# A nanobody against a cupin surface

The cupin domain-containing protein of Lichenihabitans poses a problem of mixed chemistry. Aromatic and aliphatic side chains lie among amides and charged groups, so a binder must cover greasy surface while compensating polar groups for the water they lose.

Target sequence: MSVVVSPVPIAVAKTGVPLTLAPIVPEWVVSGAPVARNAILSHSKDWTAFTMEWDCTTGEFDWFYDLDETVHILEGSVILDDGHGPARHLGVGDIVFFPAGSRVRWRVETYVHKLAFFRQPFPKAMSFGLKVTRRLNRMARSAMGRAPASSGKAKGVA

Starting nanobody: QVQLVESGGGLVQPRGSLRLSCAASGFTFNILFMSWYRQAPGKEREMVSTIYLRDGATNYSDSVKGRFTISRDNAKNTVYLHMNSLKPEDTAVYYCNALGWSENPWGQGTQVTVSS

Backbone model:
């Protein structure tokens, strides 16, 4: 039996690789002093998609998503609040998808460790794209318009 | 939030050269890739070149390979596109894009026109 040689090698990784500091945007931090770290495990050839391992210590912050991100919790837990219903508690084994344009308040009570998959969204073809730049700007501005900095009641609005 | 500002576009003769610059400002630590895209009138936006900021690996579209070079100055959070042997079909608005684990900003674009 012969094996067909793949024209492109696969990338294999294990979780638990050494992580390096990946500071959270300072203006997104609501409370505490969360320490975040990450490691990039792989990326697509065109660099529009990648996988990442990430962890974070105690703290509360807002996260603003320009990319689609799928998260699988490996260790610990996090409380997530996107403003649509009760805050959600996620623990080991849980999976969450953050669509681009979303904004979520994160609360880490002790520690959380995740595997993440990212995909860069691209505008549609030019025939629909008369408004491509406007769509991207509207998505970013909508997310930022709901940003905690504009709300006096909720620091780092979630 | 990261902001990107392109510069260096202009009018150039065929077989001429230009260098585009894209300066990134704001909290840029989270940016992994910086790219040049271009869009000619009536055409779809296309990737021109990308650089991975952690190790400097580069990628080019087939249409520009051998003529264009992407480079970076991490101290200035700036990437450059060195465009040589320019052709009329390179005429387009050139956009800078950054891709990180949370932000994916675009610049406003800089016009490159190749004509004799």
């Amino acid at each position: 039996m012969s094996v067909v040689v793949s024209p492109v090698p696969i990338a294999v990784a294990k979780t638990g690789v050494p992580l390096t500091l990946a500071p959270i945007v300072p203006e997104w931090v609501v409370s505490g002093a969360p320490v975040a770290r990450n490691a990039i495990l792989s990326h697509s050839k065109d660099w529009t998609a990648f996988t990442m391992e990430w962890d974070c210590t105690t703290g509360e912050f807002d996260w603003f998503y320009d990319l689609d991100e799928t998260v699988h919790i490996l260790e610990g837990s996090v409380i997530l609040d996107d403003g649509h219903g009760p805050a959600r508690h996620l623990g080991v084994g849980d999976i969450v998808f953050f669509p681009a344009g979303s904004r979520v308040r994160w609360r880490v009570e002790t520690y959380v460790h995740k595997l993440a998959f990212f995909r860069q969204p691209f505008p549609k073809a030019m025939s629909f794209g008369l408004k491509v730049t406007r769509r991207l700007n509207r998505m970013a501005r909508s997310a930022m318009g709901r940003a905690p900095a504009s709300s006096g009641k909720a620091k780092g609005v979630a | 939030q990261v902001q990107l500002v392109e510069s260096g576009g202009g009018l150039v003769q065929p077989r001429g050269s230009l260098r585009l610059s894209c300066a990134a400002s704001g909290f840029t630590f989270n940016i992994l890739f910086m790219s040049w895209y271009r869009q000619a009138p009536g055409k779809e936006r296309e990737m021109v070149s990308t650089i991975y900021l952690r190790d400097g690996a580069t990628n080019y579209s087939d249409s520009v390979k051998g003529r264009f070079t992407i480079s970076r100055d991490n101290a200035k959070n700036t990437v450059y596109l060195h465009m040589n042997s320019l052709k009329p079909e390179d005429t387009a608005v050139y956009y800078c894009n950054a891709l990180g684990w949370s932000e994916n900003p675009w610049g406003q674009g800089t016009q490159v026109t190749v004509s004799s």

All structures and binding effects described here are predicted by computation, not measured in a laboratory. Numbering is sequential along each chain and follows no antibody scheme. Each step mutates the parent sequence, the best nanobody so far. The mutated residues belong to the binder, and the partners they touch belong to the target.

## CDR3 and its CDR1 neighbours

Step 1 changes Ser102 to Pro and Glu103 to Gly in CDR3. The serine rests against target Trp28 and Trp63 and pairs its backbone with that of Asp66, while the glutamate only grazes the surface. The variant is predicted to bind far less strongly than the parent sequence, and no reliable pose emerges. Proline lacks a backbone NH and glycine adds flexibility, so either could upset the loop.

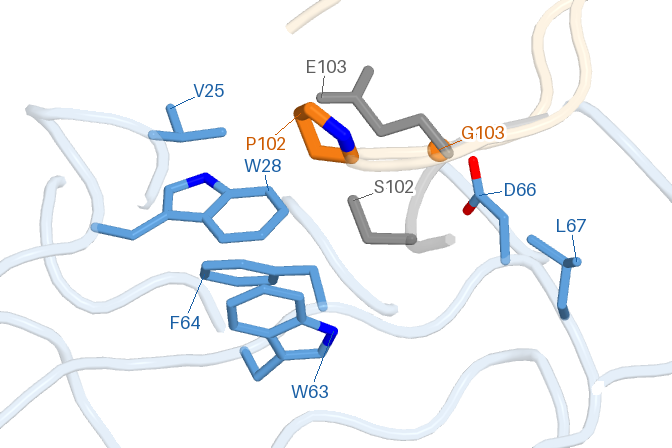
Ser102 to Pro and Glu103 to Gly, overlaid on the parent pose near target Trp28, Trp63 and Asp66, with old side chains gray, new ones orange and target residues blue. The close-ups each come from a single predicted structure, whose polar contacts are dashed; the text counts only contacts that most of the models share.

Step 2 combines Leu32 to Val, where CDR1 meets target Ile40 and Phe50, with Ser102 to Gly beside the two tryptophans. In the model, the pair seems to disfavor complex formation, and the binder's placement is uncertain. Both mutations shorten a contacting side chain, which may cost packing.

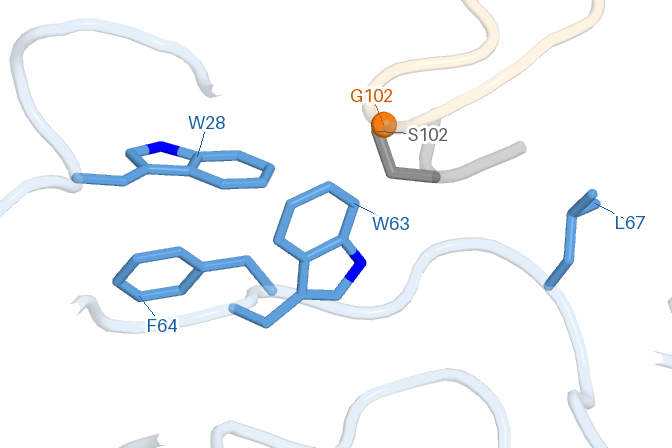
Ser102 to Gly near target Trp28, Trp63, Phe64 and Leu67.

Step 3 changes Trp101 to Glu and the lightly engaged Glu103 to Val. The indole contacts target Ala22, Asn38, Met52, Trp63 and Phe118. The pair appears to improve predicted binding and is carried forward. Glu101 keeps the last three partners and hydrogen-bonds to Asn38, while Val103 makes little contact. The pose shifts, bringing binder Tyr52 onto target Ile40 but breaking the backbone bond of binder Ser102. Glutamate may suit this mixed patch by offering methylenes and a polar tip, though neither mutation is tested alone.

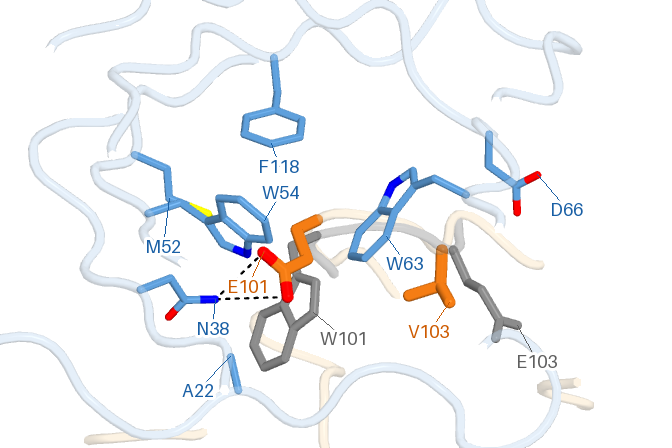
Trp101 to Glu and Glu103 to Val, overlaid in the new pose near target Asn38, Met52, Trp63 and Phe118.

Step 4 changes Phe29 to Tyr, against target Pro23, and Gly100 to Glu, which starts in faint contact with Phe50 and Leu67. Against the parent sequence, the pair likely loses heavily on predicted binding. No dependable pose is found, but a charge beside hydrophobic residues is one plausible cost.

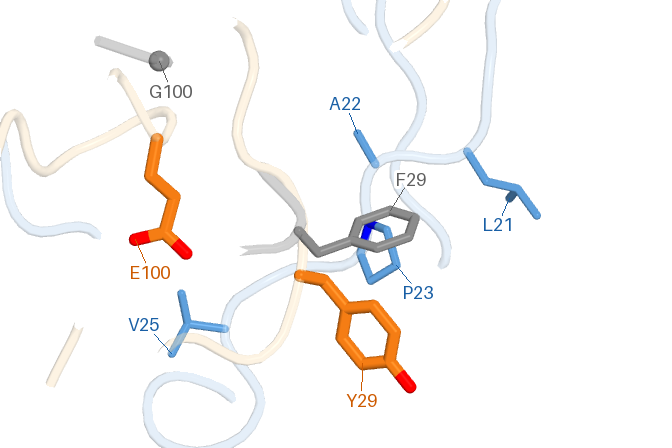
Phe29 to Tyr and Gly100 to Glu, with target Leu21, Ala22, Pro23 and Val25.

## Around target Trp47 and Gln120

Step 5 changes only Phe33 to Val, removing a ring that touches target Ile40, Trp47 and Phe50. The variant is predicted to bind more strongly and becomes the parent sequence. Val33 retains just Trp47. As the nanobody resettles, its Met47 and Thr50 reach target Asp46 and its Asn59 reaches Lys45, although its Leu99 leaves Phe50. The smaller side chain probably lets this face sit closer to the target loop.

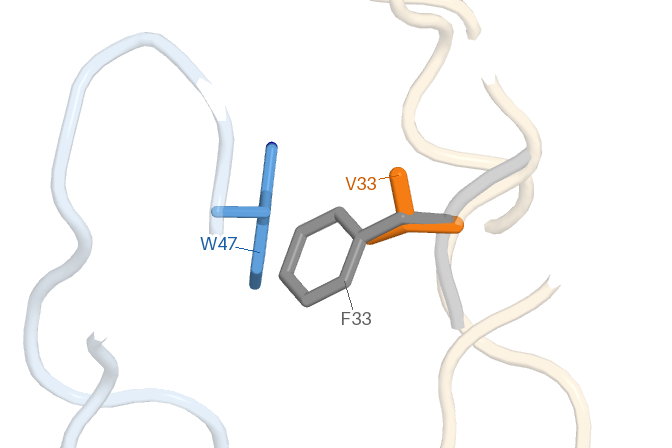
Phe33 to Val, overlaid in the new pose beside target Trp47.

Step 6 changes Leu99 to Asn, where CDR3 lies against target Trp47 and Gln120. The mutation seems to strongly disfavor the modelled complex, leaving no trustworthy pose. An amide, though similar in size, presumably cannot replace leucine's nonpolar surface.

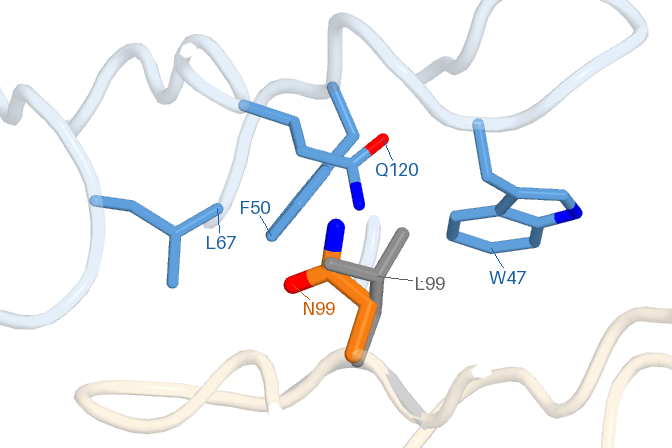
Leu99 to Asn, overlaid on the parent pose near target Trp47, Phe50, Leu67 and Gln120.

Step 7 pairs Val33 to Asn, beside target Trp47, with Asn104 to Val. Asn104 contacts target Asp66, Leu67 and Gln120, with a backbone hydrogen bond to Asp66 and another bond to Gln120. The pair appears to impair predicted binding severely, and the geometry is unresolved. Either added polarity at 33 or the lost amide at 104 could be responsible.

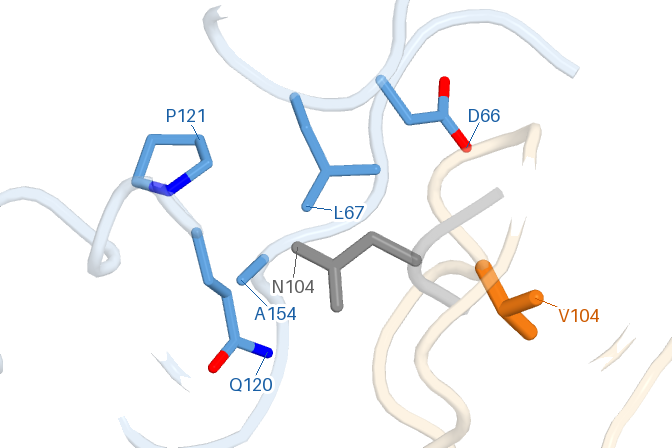
Asn104 to Val, overlaid on the parent pose near target Asp66, Leu67 and Gln120.

Step 8 changes Thr50 to Gly in CDR2 and Gly100 to Leu. The threonine leans on target Asp46, and the glycine skims Phe50 and Leu67. The pair likely loses on computed binding. Gly50 scarcely reaches Trp47 and Leu100 finds no steady partner. The shifted binder gains contacts elsewhere, but its Asn59 and Tyr60 release target Lys45, suggesting a poorer hold on that loop.

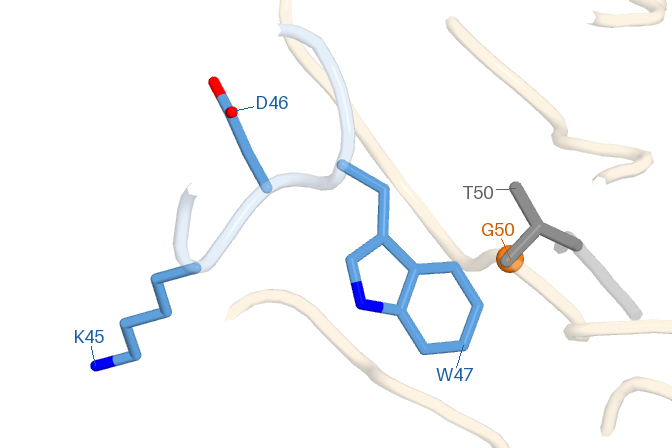
Thr50 to Gly beside target Lys45, Asp46 and Trp47.

Step 9 changes Leu99 to Phe, again at target Trp47 and Gln120. This variant is expected to bind far less strongly. The ring reaches Trp47, Phe50 and Leu67, but the pose moves: binder Asn97 loses its hydrogen bond to Gln120, and binder Thr50 and Arg45 leave Asp46 and Met126, respectively. Taken with the asparagine result, this suggests that position 99 needs leucine's shape as well as its hydrophobicity.

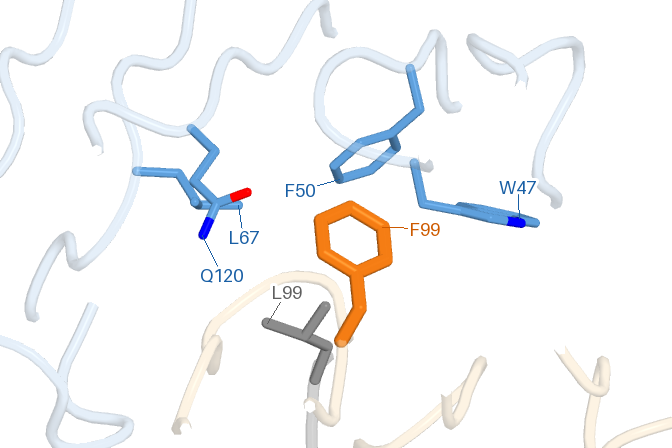
Leu99 to Phe among target Trp47, Phe50, Leu67 and Gln120.

Step 10 changes Val33 to Phe and Tyr52 to Ile. Both old residues touch target Trp47, and the tyrosine also covers Ile40. The pair seems to greatly disfavor complex formation in the model. Phe33 regains its former partners, Ile52 keeps only Trp47, and contacts with target Lys45 and Asp46 are lost. This fits the idea that bulk at 33 holds that loop away, although Ile52 may contribute.

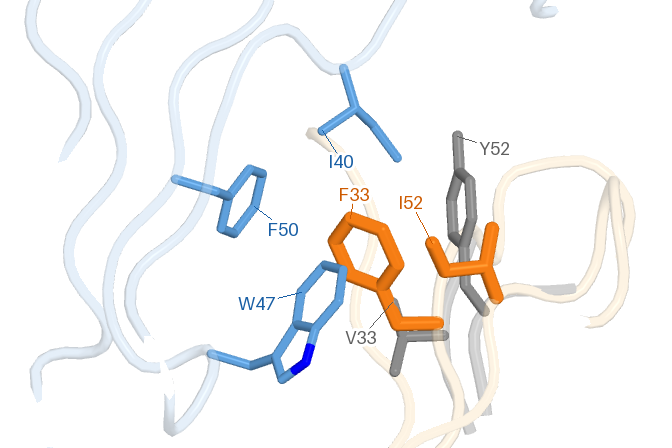
Val33 to Phe and Tyr52 to Ile near target Ile40, Trp47 and Phe50.

## Target Asp66 and the Pro23 to Trp28 stretch

Step 11 changes Val103 to His and Asn104 to Phe. The valine brushes target Asp66 and Leu67, while the asparagine bonds to Asp66 and Gln120. Together they appear to impair predicted binding sharply. In a shifted pose, His103 meets Trp28 and hydrogen-bonds to Trp63, but Phe104 hardly reaches Asp66. The new contacts probably cannot repay the hydrogen bonds lost at 104.

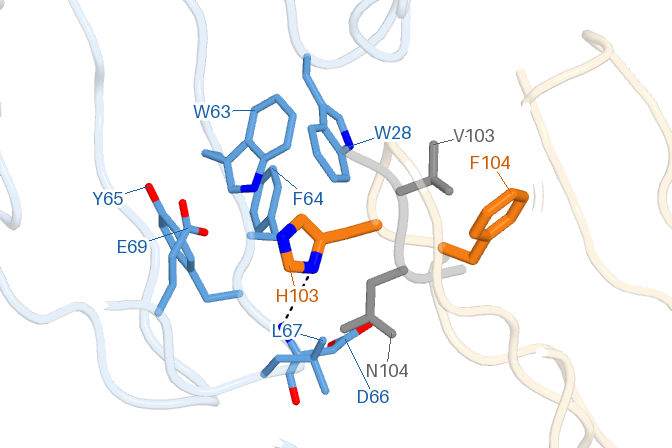
Val103 to His and Asn104 to Phe, overlaid in the new pose near target Trp28, Trp63 and Asp66.

Step 12 changes Phe27 to Asp and Gly100 to Tyr. The CDR1 ring lies across target Pro23, Val25 and Pro26, and the glycine is barely engaged. The pair likely loses by a wide margin on predicted binding and yields no credible pose. Either charge on a nonpolar patch or bulk at 100 could explain this.

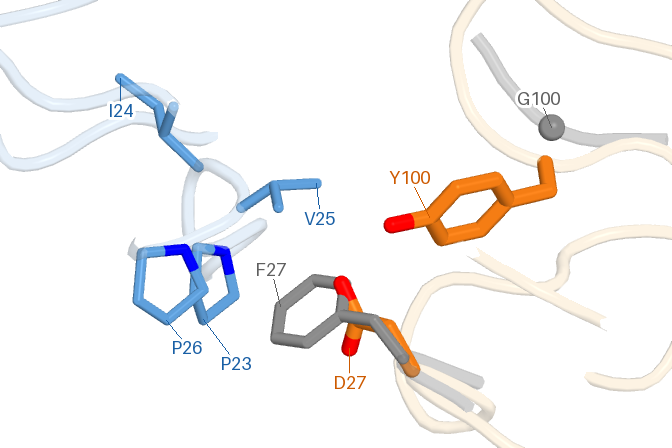
Phe27 to Asp and Gly100 to Tyr, overlaid on the parent pose with target Pro23, Val25 and Pro26.

Step 13 changes Phe27 to Met and Phe29 to Met, replacing both rings that touch target Pro23. The variant is predicted to bind about as strongly as the parent sequence, which stays in place. The pose shifts, with Met27 keeping Val25 and Met29 keeping Pro23. Flexible nonpolar chains seem to be adequate substitutes here.

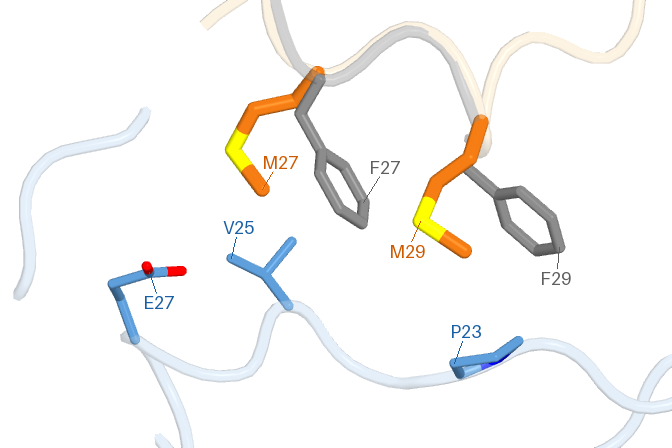
Phe27 to Met and Phe29 to Met, overlaid in the new pose near target Pro23 and Val25.

Step 14 changes Phe29 to Ala, at target Pro23, and Val103 to Glu, at the edge of Asp66 and Leu67. The pair seems to favor the modelled complex and is kept. Ala29 has no steady partner, while Glu103 lies against Trp28. In the adjusted pose, binder Ser102 hydrogen-bonds to the backbone of target Phe64, binder Leu99 trades Gln120 for Phe50, and binder Asn97 loses its bond to Gln120. The benefit may come from this reseating and cannot be assigned to either mutation.

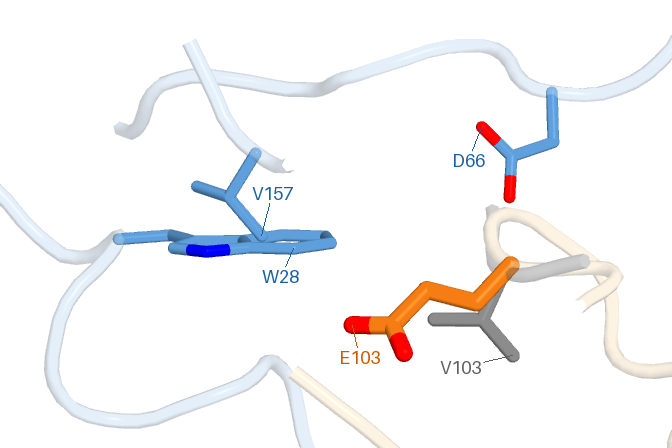
Val103 to Glu near target Trp28, Asp66 and Val157.

## The target's strands and their polar borders

Step 15 changes Arg54 to Gly and Asn97 to Tyr. The CDR2 arginine touches target Thr20 and hydrogen-bonds to Asn38, while the asparagine now only grazes Gln120. The pair appears to impair computed binding greatly. Gly54 makes no lasting contact, Tyr97 gains none, and binder Thr50 slips off target Asp46. Losing the arginine's interactions is a plausible cause, though it is not isolated.

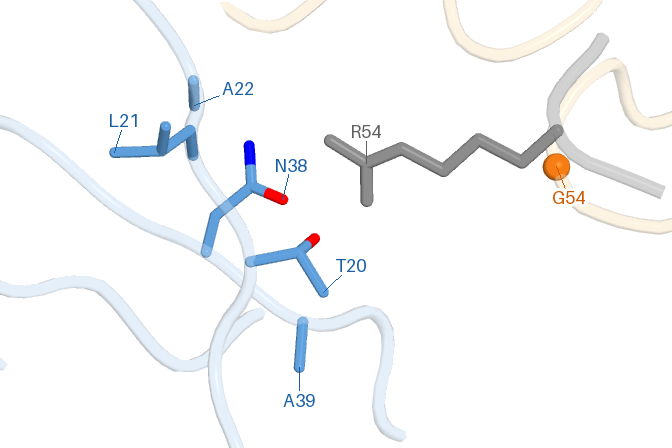
Arg54 to Gly near target Thr20, Ala22 and Asn38.

Step 16 changes Leu32 to Phe, at a position now in light contact with target Ile40 and Met52. The mutation likely loses on predicted binding. The ring engages both residues as well as Trp47 and Phe50, but binder Arg54 leaves Thr20 and binder Ser102 loses its bond to Phe64. Extra local packing seems to come at the expense of fit elsewhere.

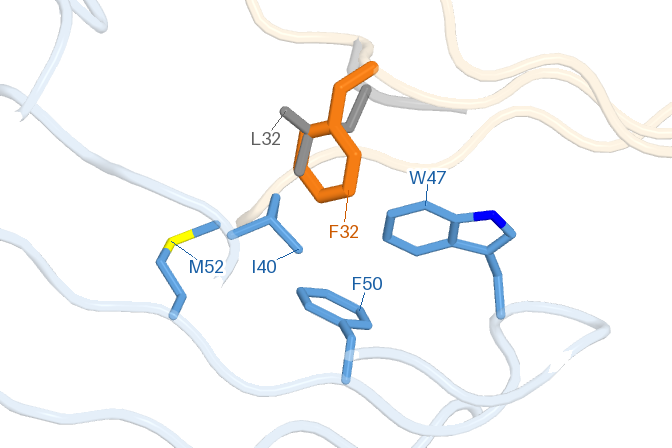
Leu32 to Phe among target Ile40, Trp47, Phe50 and Met52.

Step 17 changes Asn104 to Leu, replacing the residue bonded to target Asp66 and Gln120. The variant is predicted to bind far less strongly and has no well-defined pose. Because leucine is close in size, this single mutation points to the amide's importance, consistent with the variants carrying Val or Phe here.

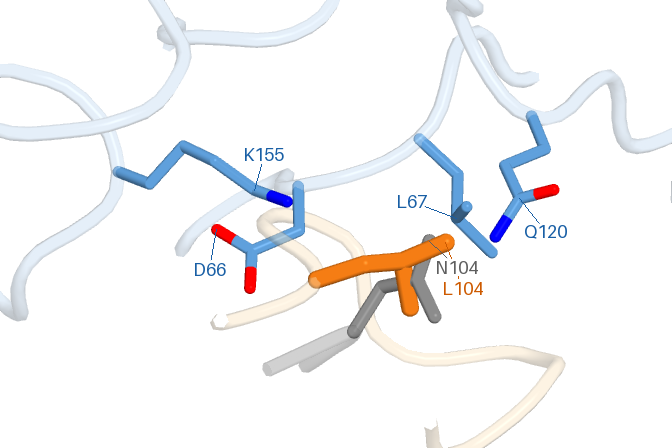
Asn104 to Leu, overlaid on the parent pose near target Asp66, Leu67 and Gln120.

## The whole interface

The best design comes from step 14. It carries Phe29 to Ala, Phe33 to Val and Trp101 to Glu, with position 103 back at its original glutamate. Its interface is confidently modelled, and it is predicted to bind far better than the starting nanobody.

Final sequence: QVQLVESGGGLVQPRGSLRLSCAASGFTANILVMSWYRQAPGKEREMVSTIYLRDGATNYSDSVKGRFTISRDNAKNTVYLHMNSLKPEDTAVYYCNALGESENPWGQGTQVTVSS

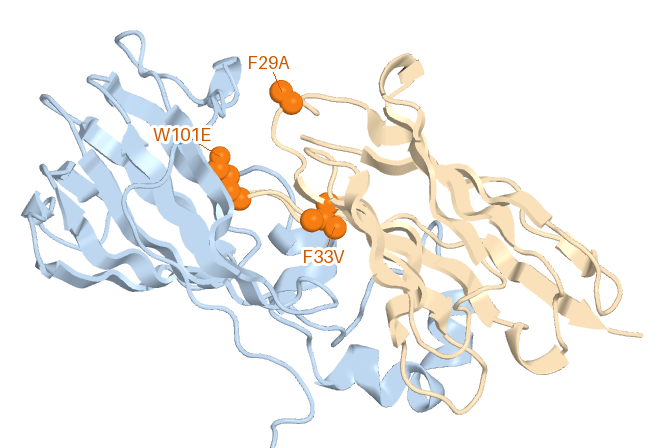
The final complex, with the target pale blue, the binder pale orange and side chains that differ from the start as orange spheres.

The predictions favor a CDR3 of mixed chemistry. Leu99 supplies a medium aliphatic group for target Trp47, Phe50 and Leu67. Glu101 packs among hydrophobic residues while hydrogen-bonding to target Asn38 and Trp54. Small, polar Ser102 and Asn104 secure target Phe64, Asp66 and Gln120.

Elsewhere on the binder, they favor a nonpolar residue at 27 and a compact one at 33, with CDR2 and the nearby framework seated on target Lys45 to Trp47. Tyr52, Arg54 and Gly100 look worth retaining, although that evidence comes only from paired mutations. The predictions argue against phenylalanine at 32, 33 or 99, an amide at 99 and hydrophobic replacements at 104. On this surface, they favor side chains that fit without displacing their neighbours' contacts.